The starting design was a 76-residue helical minibinder, set against a Bacillota protein containing a ribosomal protein eL8/eL30/eS12/Gadd45 domain. All structures and binding outcomes here were computed from models of the complex, not measured.

Target: MAMPHRLQTAKARAVGTRQTMRALEKGIAEVVFVAQDAEERVTRPVLELARRRGIPCVPVATMSELGKHCNINVGAATAAILRSELPRRATASG

Starting binder: SEEDEEFFDSLSKEQKALYRKLKEIAKTGSAKDVYRYARRMAKEDPSFRSPSLLSAIIDMVLDEAGFGFGYSEEEQ

Backbone model:
Amino acid sequence: MAMPHRLQTAKARAVGTRQTMRALEKGIAEVVFVAQDAEERVTRPVLELARRRGIPCVPVATMSELGKHCNINVGAATAAILRSELPRRATASG
Amino acid sequence: SEEDEEFFDSLSKEQKALYRKLKEIAKTGSAKDVYRYARRMAKEDPSFRSPSLLSAIIDMVLDEAGFGFGYSEEEQ
């Protein structure tokens, strides 16, 4: 099943670049999605921070497609699935 | 913030009007109301057809209104 479909059914998600950046900064983003046709100025900060935090980035062809996956009627440049479905046990890495 | 002021100052009069209207909607409505209005304006006015610009305006409005994480069906 494609990763973007998880966004459609996620109960905890960030929609839009500001919310996505906040989720990355707080360490609660599980995976981020980035529209390939969005302006680089908008998406580059998300990509850079996700890379530094080791968070997977999933490309989506267009802002229109990403917006549809977010169940909104406008395009979205970025979005994220959040870890509100929290891990059951502590990890040694953290 | 300084970044928000610079972004806002870069907007046209029409785009500033959209931002202000969306802020009003966000005060009493939901994130869905903001998206719905923004899409309607984008269909009616070619100056709002830049998806990246429209997305940036919406992002700023929702963030300022406190529509943070956990956006879900119940906020409809």

The binder's fourth helix supplied much of the interface. Its Asp59 lay against target Gly16 and Arg18 and hydrogen-bonded to the backbone of Thr17, while its Asp63 formed salt bridges with target Arg18 and Arg22. From the third helix, binder Tyr35 rested on target Ile72 and Val74. In the loop near the binder's end, Phe69 nestled among target Gln19, Arg22, Ala23, Lys26, Ile28 and Leu82. This design was the first baseline, the best design so far, on which a round was built and judged.

## Round 1: Asp4 and Asp59

Asparagine in place of Asp4 and alanine in place of Asp59 in the binder greatly weakened predicted binding. Asp4 had formed a salt bridge with target Arg18, and Asp59 had held the backbone of target Thr17. With both carboxylates gone, the binder could not be placed reliably, though neither substitution could be blamed alone. Both were discarded.

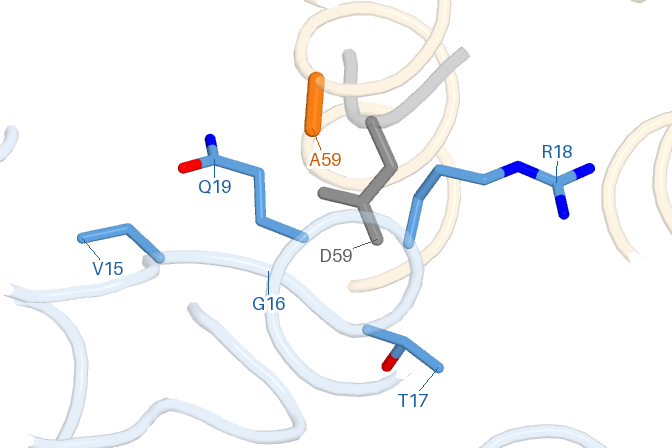
Alanine in place of binder Asp59 near target Gly16, Thr17 and Arg18, with the old side chain gray, the new one orange and target residues blue. These views use one predicted model apiece and draw its polar contacts as dashes; the text follows the consensus of the predictions, so the two can differ.

## Round 2: Ala56

With aspartate in place of Ala56, the binder was predicted to bind about as strongly as before. The alanine had no steady partner, and the aspartate only grazed target Val42. Binder Tyr71 gained contact with target Ala12, while Ser52 lost its hydrogen bond to target Glu39. The baseline stood.

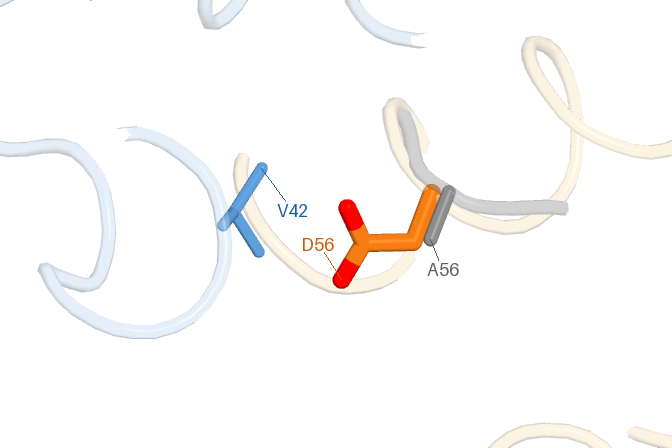
Aspartate in place of binder Ala56, beside target Val42.

## Round 3: Ser72

After alanine was put in place of binder Ser72, the modelled complex showed essentially unchanged binding. This loop serine had merely brushed target Lys11, and alanine made no lasting contact, so there was apparently little to lose. Serine stayed.

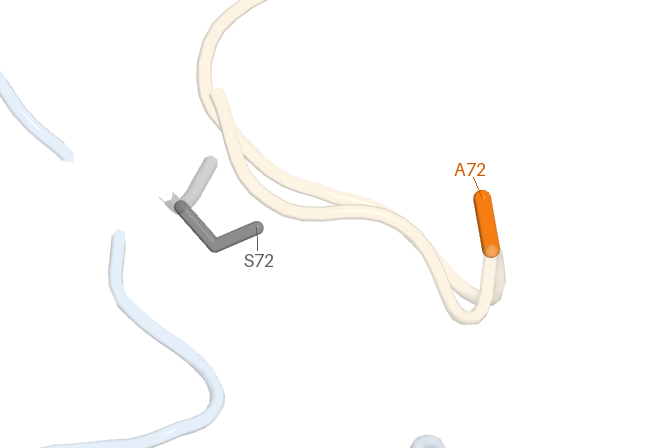
Alanine in place of binder Ser72, with the old binder laid onto the new pose and no target residue close enough to draw.

## Round 4: Lys32

Arginine in place of binder Lys32 was predicted to be roughly neutral relative to the baseline. Neither positive side chain steadily reached the target from the third helix, and binder Arg39 lost its hydrogen bond to the backbone of target Asn73. The substitution was not kept.

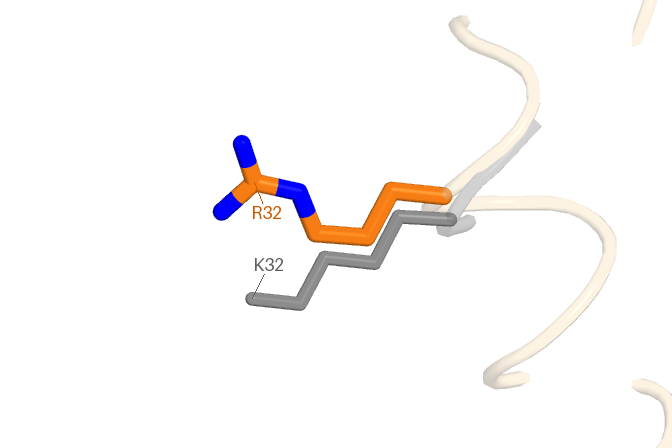
Arginine in place of binder Lys32, with no target residue close enough to draw.

## Round 5: Phe67

The computed outcome for tyrosine in place of binder Phe67 was a wash. Slight contact with target Gln19 became a hydrogen bond, but it came from the binder's loop backbone, and the added hydroxyl found no target partner. Phenylalanine remained.

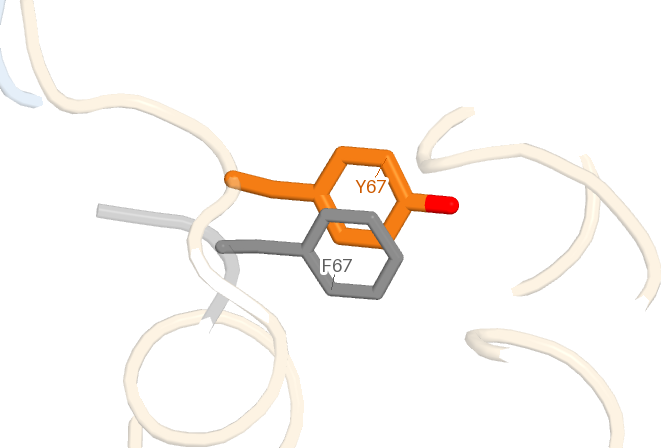
Tyrosine in place of binder Phe67, with no target residue near enough to show.

## Round 6: Asp59

Glutamine in place of Asp59 in the binder sharply weakened predicted binding and was discarded. The contacts with target Gly16, Thr17 and Arg18 gave way to a complex with no dependable arrangement. Thr17 lies at the start of a helix, where exposed backbone amides often welcome a carboxylate, and the longer, uncharged glutamine probably suited that spot poorly.

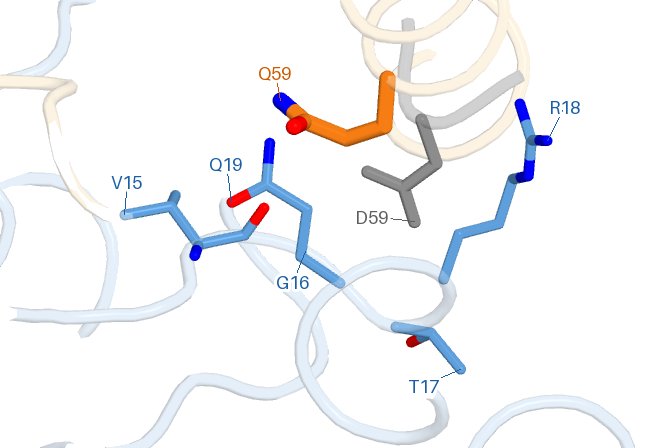
Glutamine in place of binder Asp59, near target Gly16, Thr17 and Arg18.

## Round 7: Phe69

With tryptophan in place of Phe69, the binder was expected to hold the target about as well as before. The larger ring kept target Arg22, Lys26, Ile28 and Leu82, trading Gln19 and Ala23 for Ala14. The pocket seemed to accept either aromatic, and phenylalanine stayed.

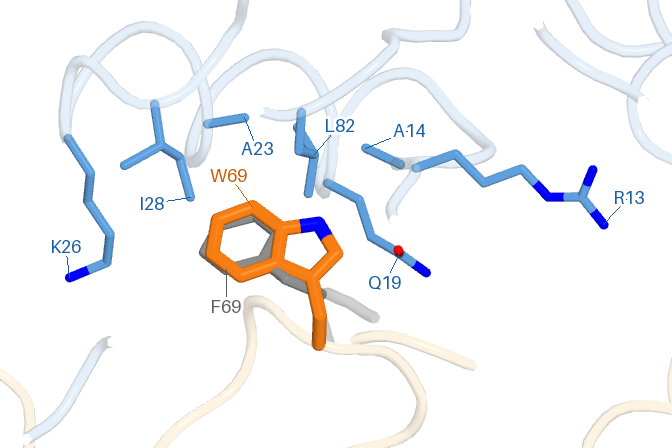
Tryptophan in place of binder Phe69, among target Ala14, Lys26, Ile28 and Leu82.

## Round 8: Gly68

Following the introduction of proline in place of binder Gly68, the complex showed much the same predicted binding. Glycine had skimmed target Gln19, whereas proline's backbone hydrogen-bonded to it. Proline also restricts a loop's motion, but no clear benefit followed, and the baseline stood.

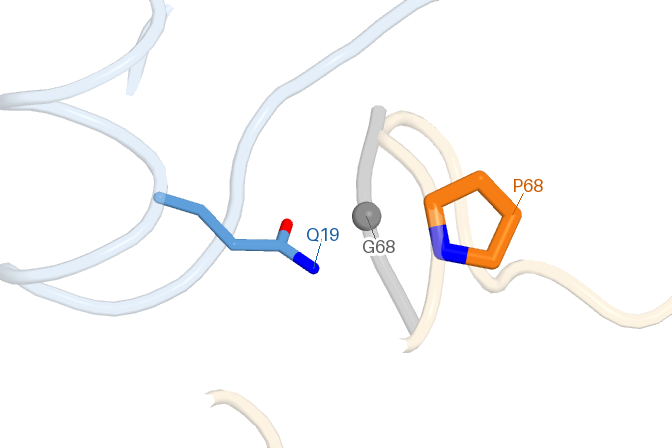
Proline in place of binder Gly68, beside target Gln19.

## Round 9: Gly70

Tryptophan in place of binder Gly70 was predicted to be beneficial. Glycine had hardly met target Arg13; tryptophan made a backbone-to-backbone hydrogen bond with it and lay against target Arg13, Val15 and Ile72. Binder Tyr71 also settled on target Ala12, and binder Ser72 paired backbones with target Lys11. The broad ring plausibly anchored a flexible loop along the target's strand. This became the baseline.

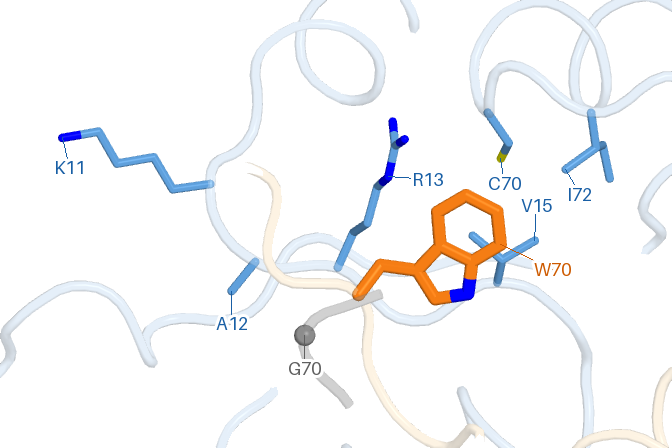
Tryptophan in place of binder Gly70, near target Arg13, Val15 and Ile72.

## Round 10: Asp59 and Ser72

The computed outcome for glycine in place of both Asp59 and Ser72 in the binder was a large loss. They had bonded to the backbones of target Thr17 and Lys11, respectively, and now no trustworthy placement emerged. Round 6 made Asp59 the likelier cause, although glycine could also have loosened the loop. Neither was kept.

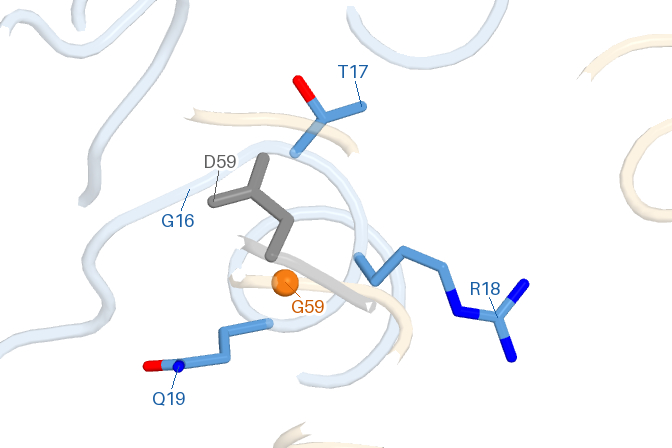
Glycine in place of binder Asp59, near target Gly16, Thr17, Arg18 and Gln19.

## Round 11: Ser52

Glutamine in place of Ser52 in the binder strengthened predicted binding. Serine, on the fourth helix, had hydrogen-bonded to the backbone of target Glu39. Glutamine bonded to the backbone of target Asp37 instead, still touched Glu39 and added contact with Met63, suggesting that its extra reach helped. It joined Trp70 in the baseline.

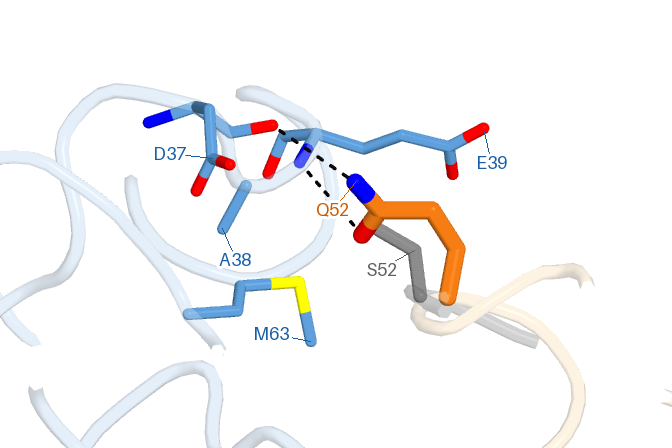
Glutamine in place of binder Ser52, near target Asp37, Glu39 and Met63.

## Round 12: Lys32 and Arg39

With arginine in place of Lys32 and alanine in place of Arg39, the binder was predicted to bind more strongly. Unlike the lysine, Arg32 hydrogen-bonded to the backbone of target Asn71, despite approaching the like-charged target Arg13. Ala39 preserved the contact with target Asn73, and binder Tyr35 gained one with target Val15. Arg32 alone had been neutral on an earlier baseline, so the credit could not be divided. Both were carried forward.

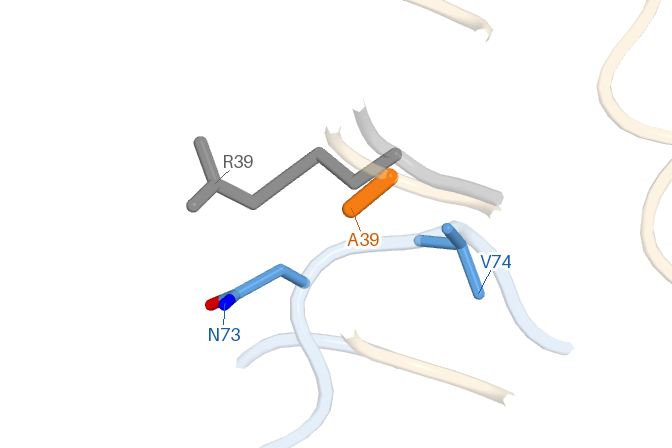
Alanine in place of binder Arg39, beside target Asn73 and Val74.

## Round 13: Met60

With glutamate in place of binder Met60, the modelled complex showed impaired binding. Methionine had leaned on target Arg18. Glutamate formed a salt bridge there, but binder Asp4 lost its own, so the acids may simply have competed for one arginine. In the loop, Gly68 gained a backbone bond to target Gln19 while Ser72 lost packing against target Lys11. Methionine stayed.

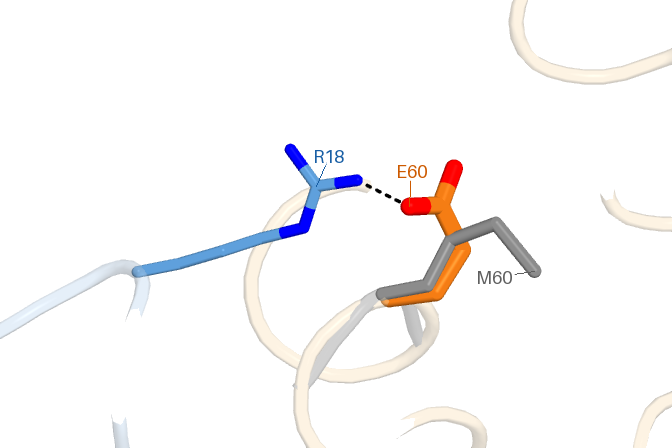
Glutamate in place of binder Met60, beside target Arg18.

## Round 14: Ala31

Glutamine in place of binder Ala31 was predicted to benefit binding relative to the baseline. Alanine had made no steady contact, whereas the longer amide reached from the third helix to hydrogen-bond with target Gln19, a plausible source of the gain. The loop's backbone bond to Gln19 shifted from Phe67 to Gly68, and binder Tyr35 left target Val15. Gln31 entered the baseline.

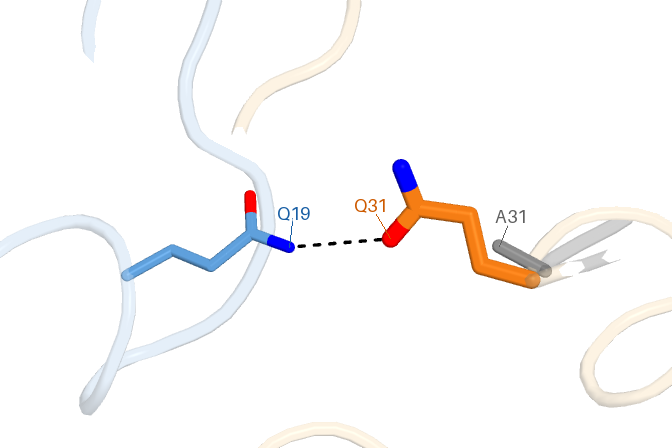
Glutamine in place of binder Ala31, beside target Gln19.

## Round 15: Asp63

The predicted outcome for tryptophan in place of binder Asp63 was a loss. The ring lay against target Arg18 and Arg22 but could not reproduce the salt bridges to them. Binder Asp59 picked up a bridge to Arg18 while leaving target Gly16, and binder Met60 came off Arg18. Charge apparently mattered more here than bulk, and aspartate was retained.

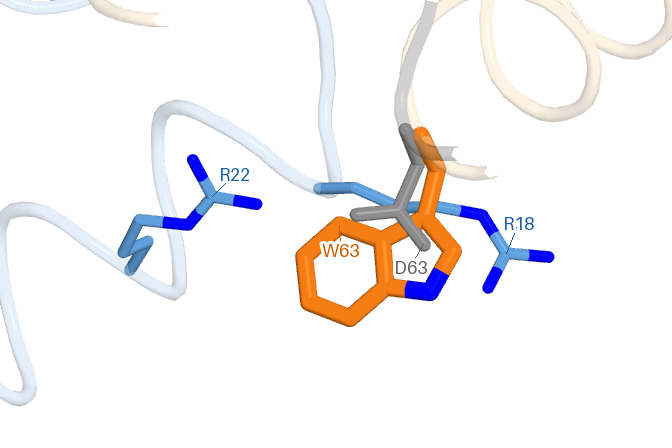
Tryptophan in place of binder Asp63, beside target Arg18 and Arg22.

## Round 16: Ile58 and Phe69

Alanine in place of Ile58 and isoleucine in place of Phe69 in the binder weakened predicted binding. Position 58 gave up only a faint contact with target Val74. Phe69 had filled the pocket between the target's helix and strands, where isoleucine reached only Leu82. Binder Gly68 also lost its bond to target Gln19, though Trp70 regained target Ile72. The underfilled pocket was the likelier cause, but was not tested alone. Both substitutions were dropped.

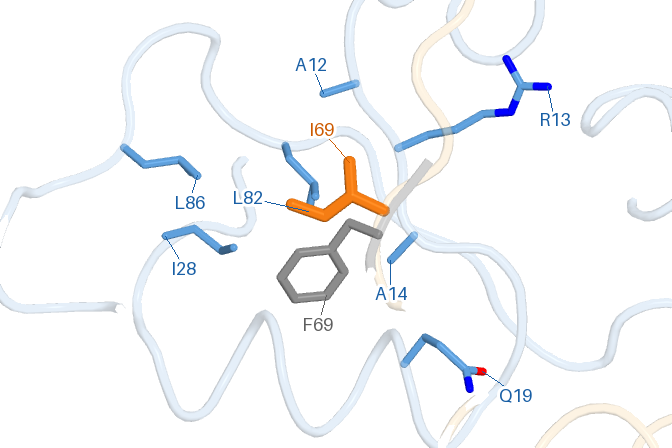
Isoleucine in place of binder Phe69, near target Ala14, Gln19, Ile28 and Leu82.

## Round 17: Asp59 and Tyr71

With glycine in place of Asp59 and phenylalanine in place of Tyr71, the binder was expected to bind more weakly. Gly59 exchanged the contacts with target Gly16, Thr17 and Arg18 for a backbone bond to Gln19. Phe71 kept target Ala12 and added Arg88, but binder Gln31, Gln52 and Gly68 lost their hydrogen bonds to the target. The binder still found a pose, yet the result again pointed toward Asp59. The baseline stood.

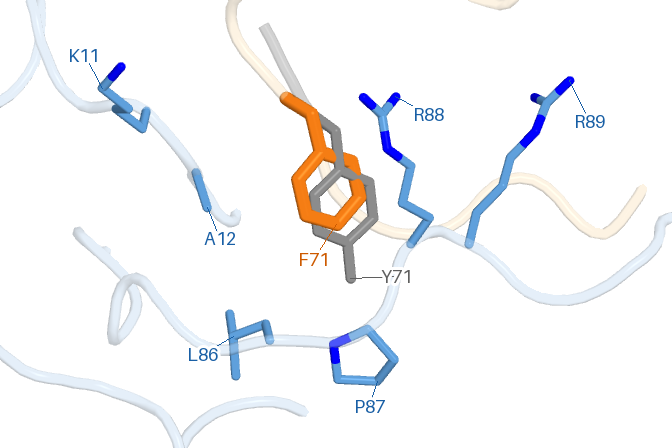
Phenylalanine in place of binder Tyr71, near target Lys11, Ala12 and Arg88.

## Round 18: Tyr35

After leucine was put in place of binder Tyr35, the complex showed poorer computed binding. Tyrosine had spanned target Ile72 and Val74, while leucine reached only Ile72. Binder Ile58 gained contact with Val74, but that seemingly did not make up for the ring's coverage of this nonpolar patch. Tyrosine stayed.

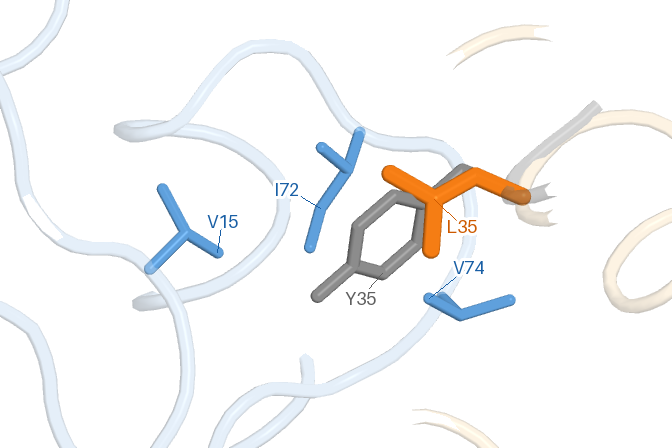
Leucine in place of binder Tyr35, near target Val15, Ile72 and Val74.

## Round 19: Ala39 and Trp70

Serine in place of binder Ala39 and glutamine in place of Trp70 were together predicted to be highly detrimental. The local contacts did not explain so large a drop: Ser39 added a bond to the backbone of target Asn73, and Gln70 kept the contacts with target Arg13 and Val15. However, binder Gln31 and Arg32 lost their bonds to target Gln19 and Asn71, so the ring may have supported its neighbours. Neither substitution was isolated or kept.

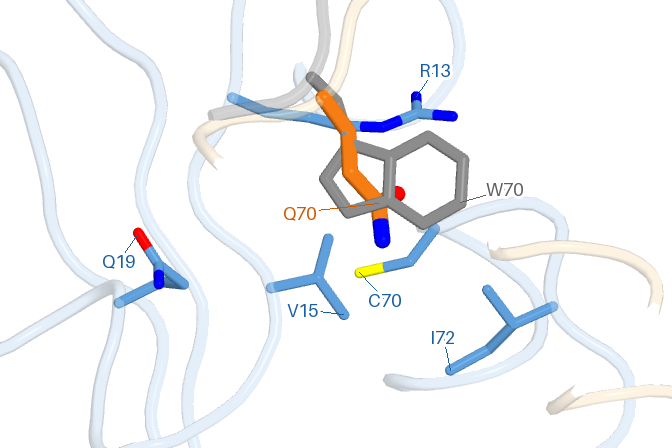
Glutamine in place of binder Trp70, near target Arg13, Val15 and Ile72.

## The final design

The best design was the baseline from round 14, carrying Gln31, Arg32, Ala39, Gln52 and Trp70. Its predicted binding was far better than the starting design's, and its interface was modelled with confidence.

Final binder: SEEDEEFFDSLSKEQKALYRKLKEIAKTGSQRDVYRYAARMAKEDPSFRSPQLLSAIIDMVLDEAGFGFWYSEEEQ

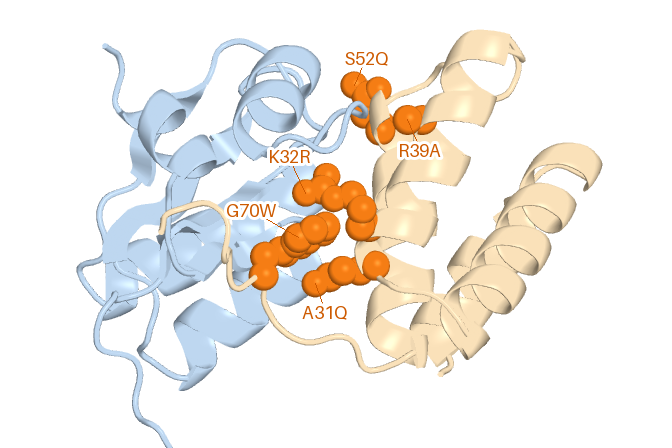
The whole final complex, with the target pale blue, the binder pale orange and side chains that differ from the start as orange spheres.

The predictions favored acidic side chains facing the target helix that bears Arg18 and Arg22. Binder Asp59 held the backbone at its start, and every design lacking it fared worse. Binder Asp63 paired with both arginines and Asp4 with Arg18, while position 60 did better with methionine than with another acid.

They also favored aromatic rings in the binder: Tyr35 over target Ile72 and Val74, phenylalanine or tryptophan at 69 by target Ile28 and Leu82, and Trp70 over target Arg13 and Val15. Around these, glutamines at binder positions 31 and 52 reached useful hydrogen bonds, and Arg32 with Ala39 helped as a pair.

The models argued against replacing either aspartate at 59 or 63, crowding more negative charge around target Arg18, or trading the aromatic anchors for smaller side chains, although the evidence at 69 and 70 came from paired substitutions. A new hydrogen bond or salt bridge did not by itself ensure a predicted gain.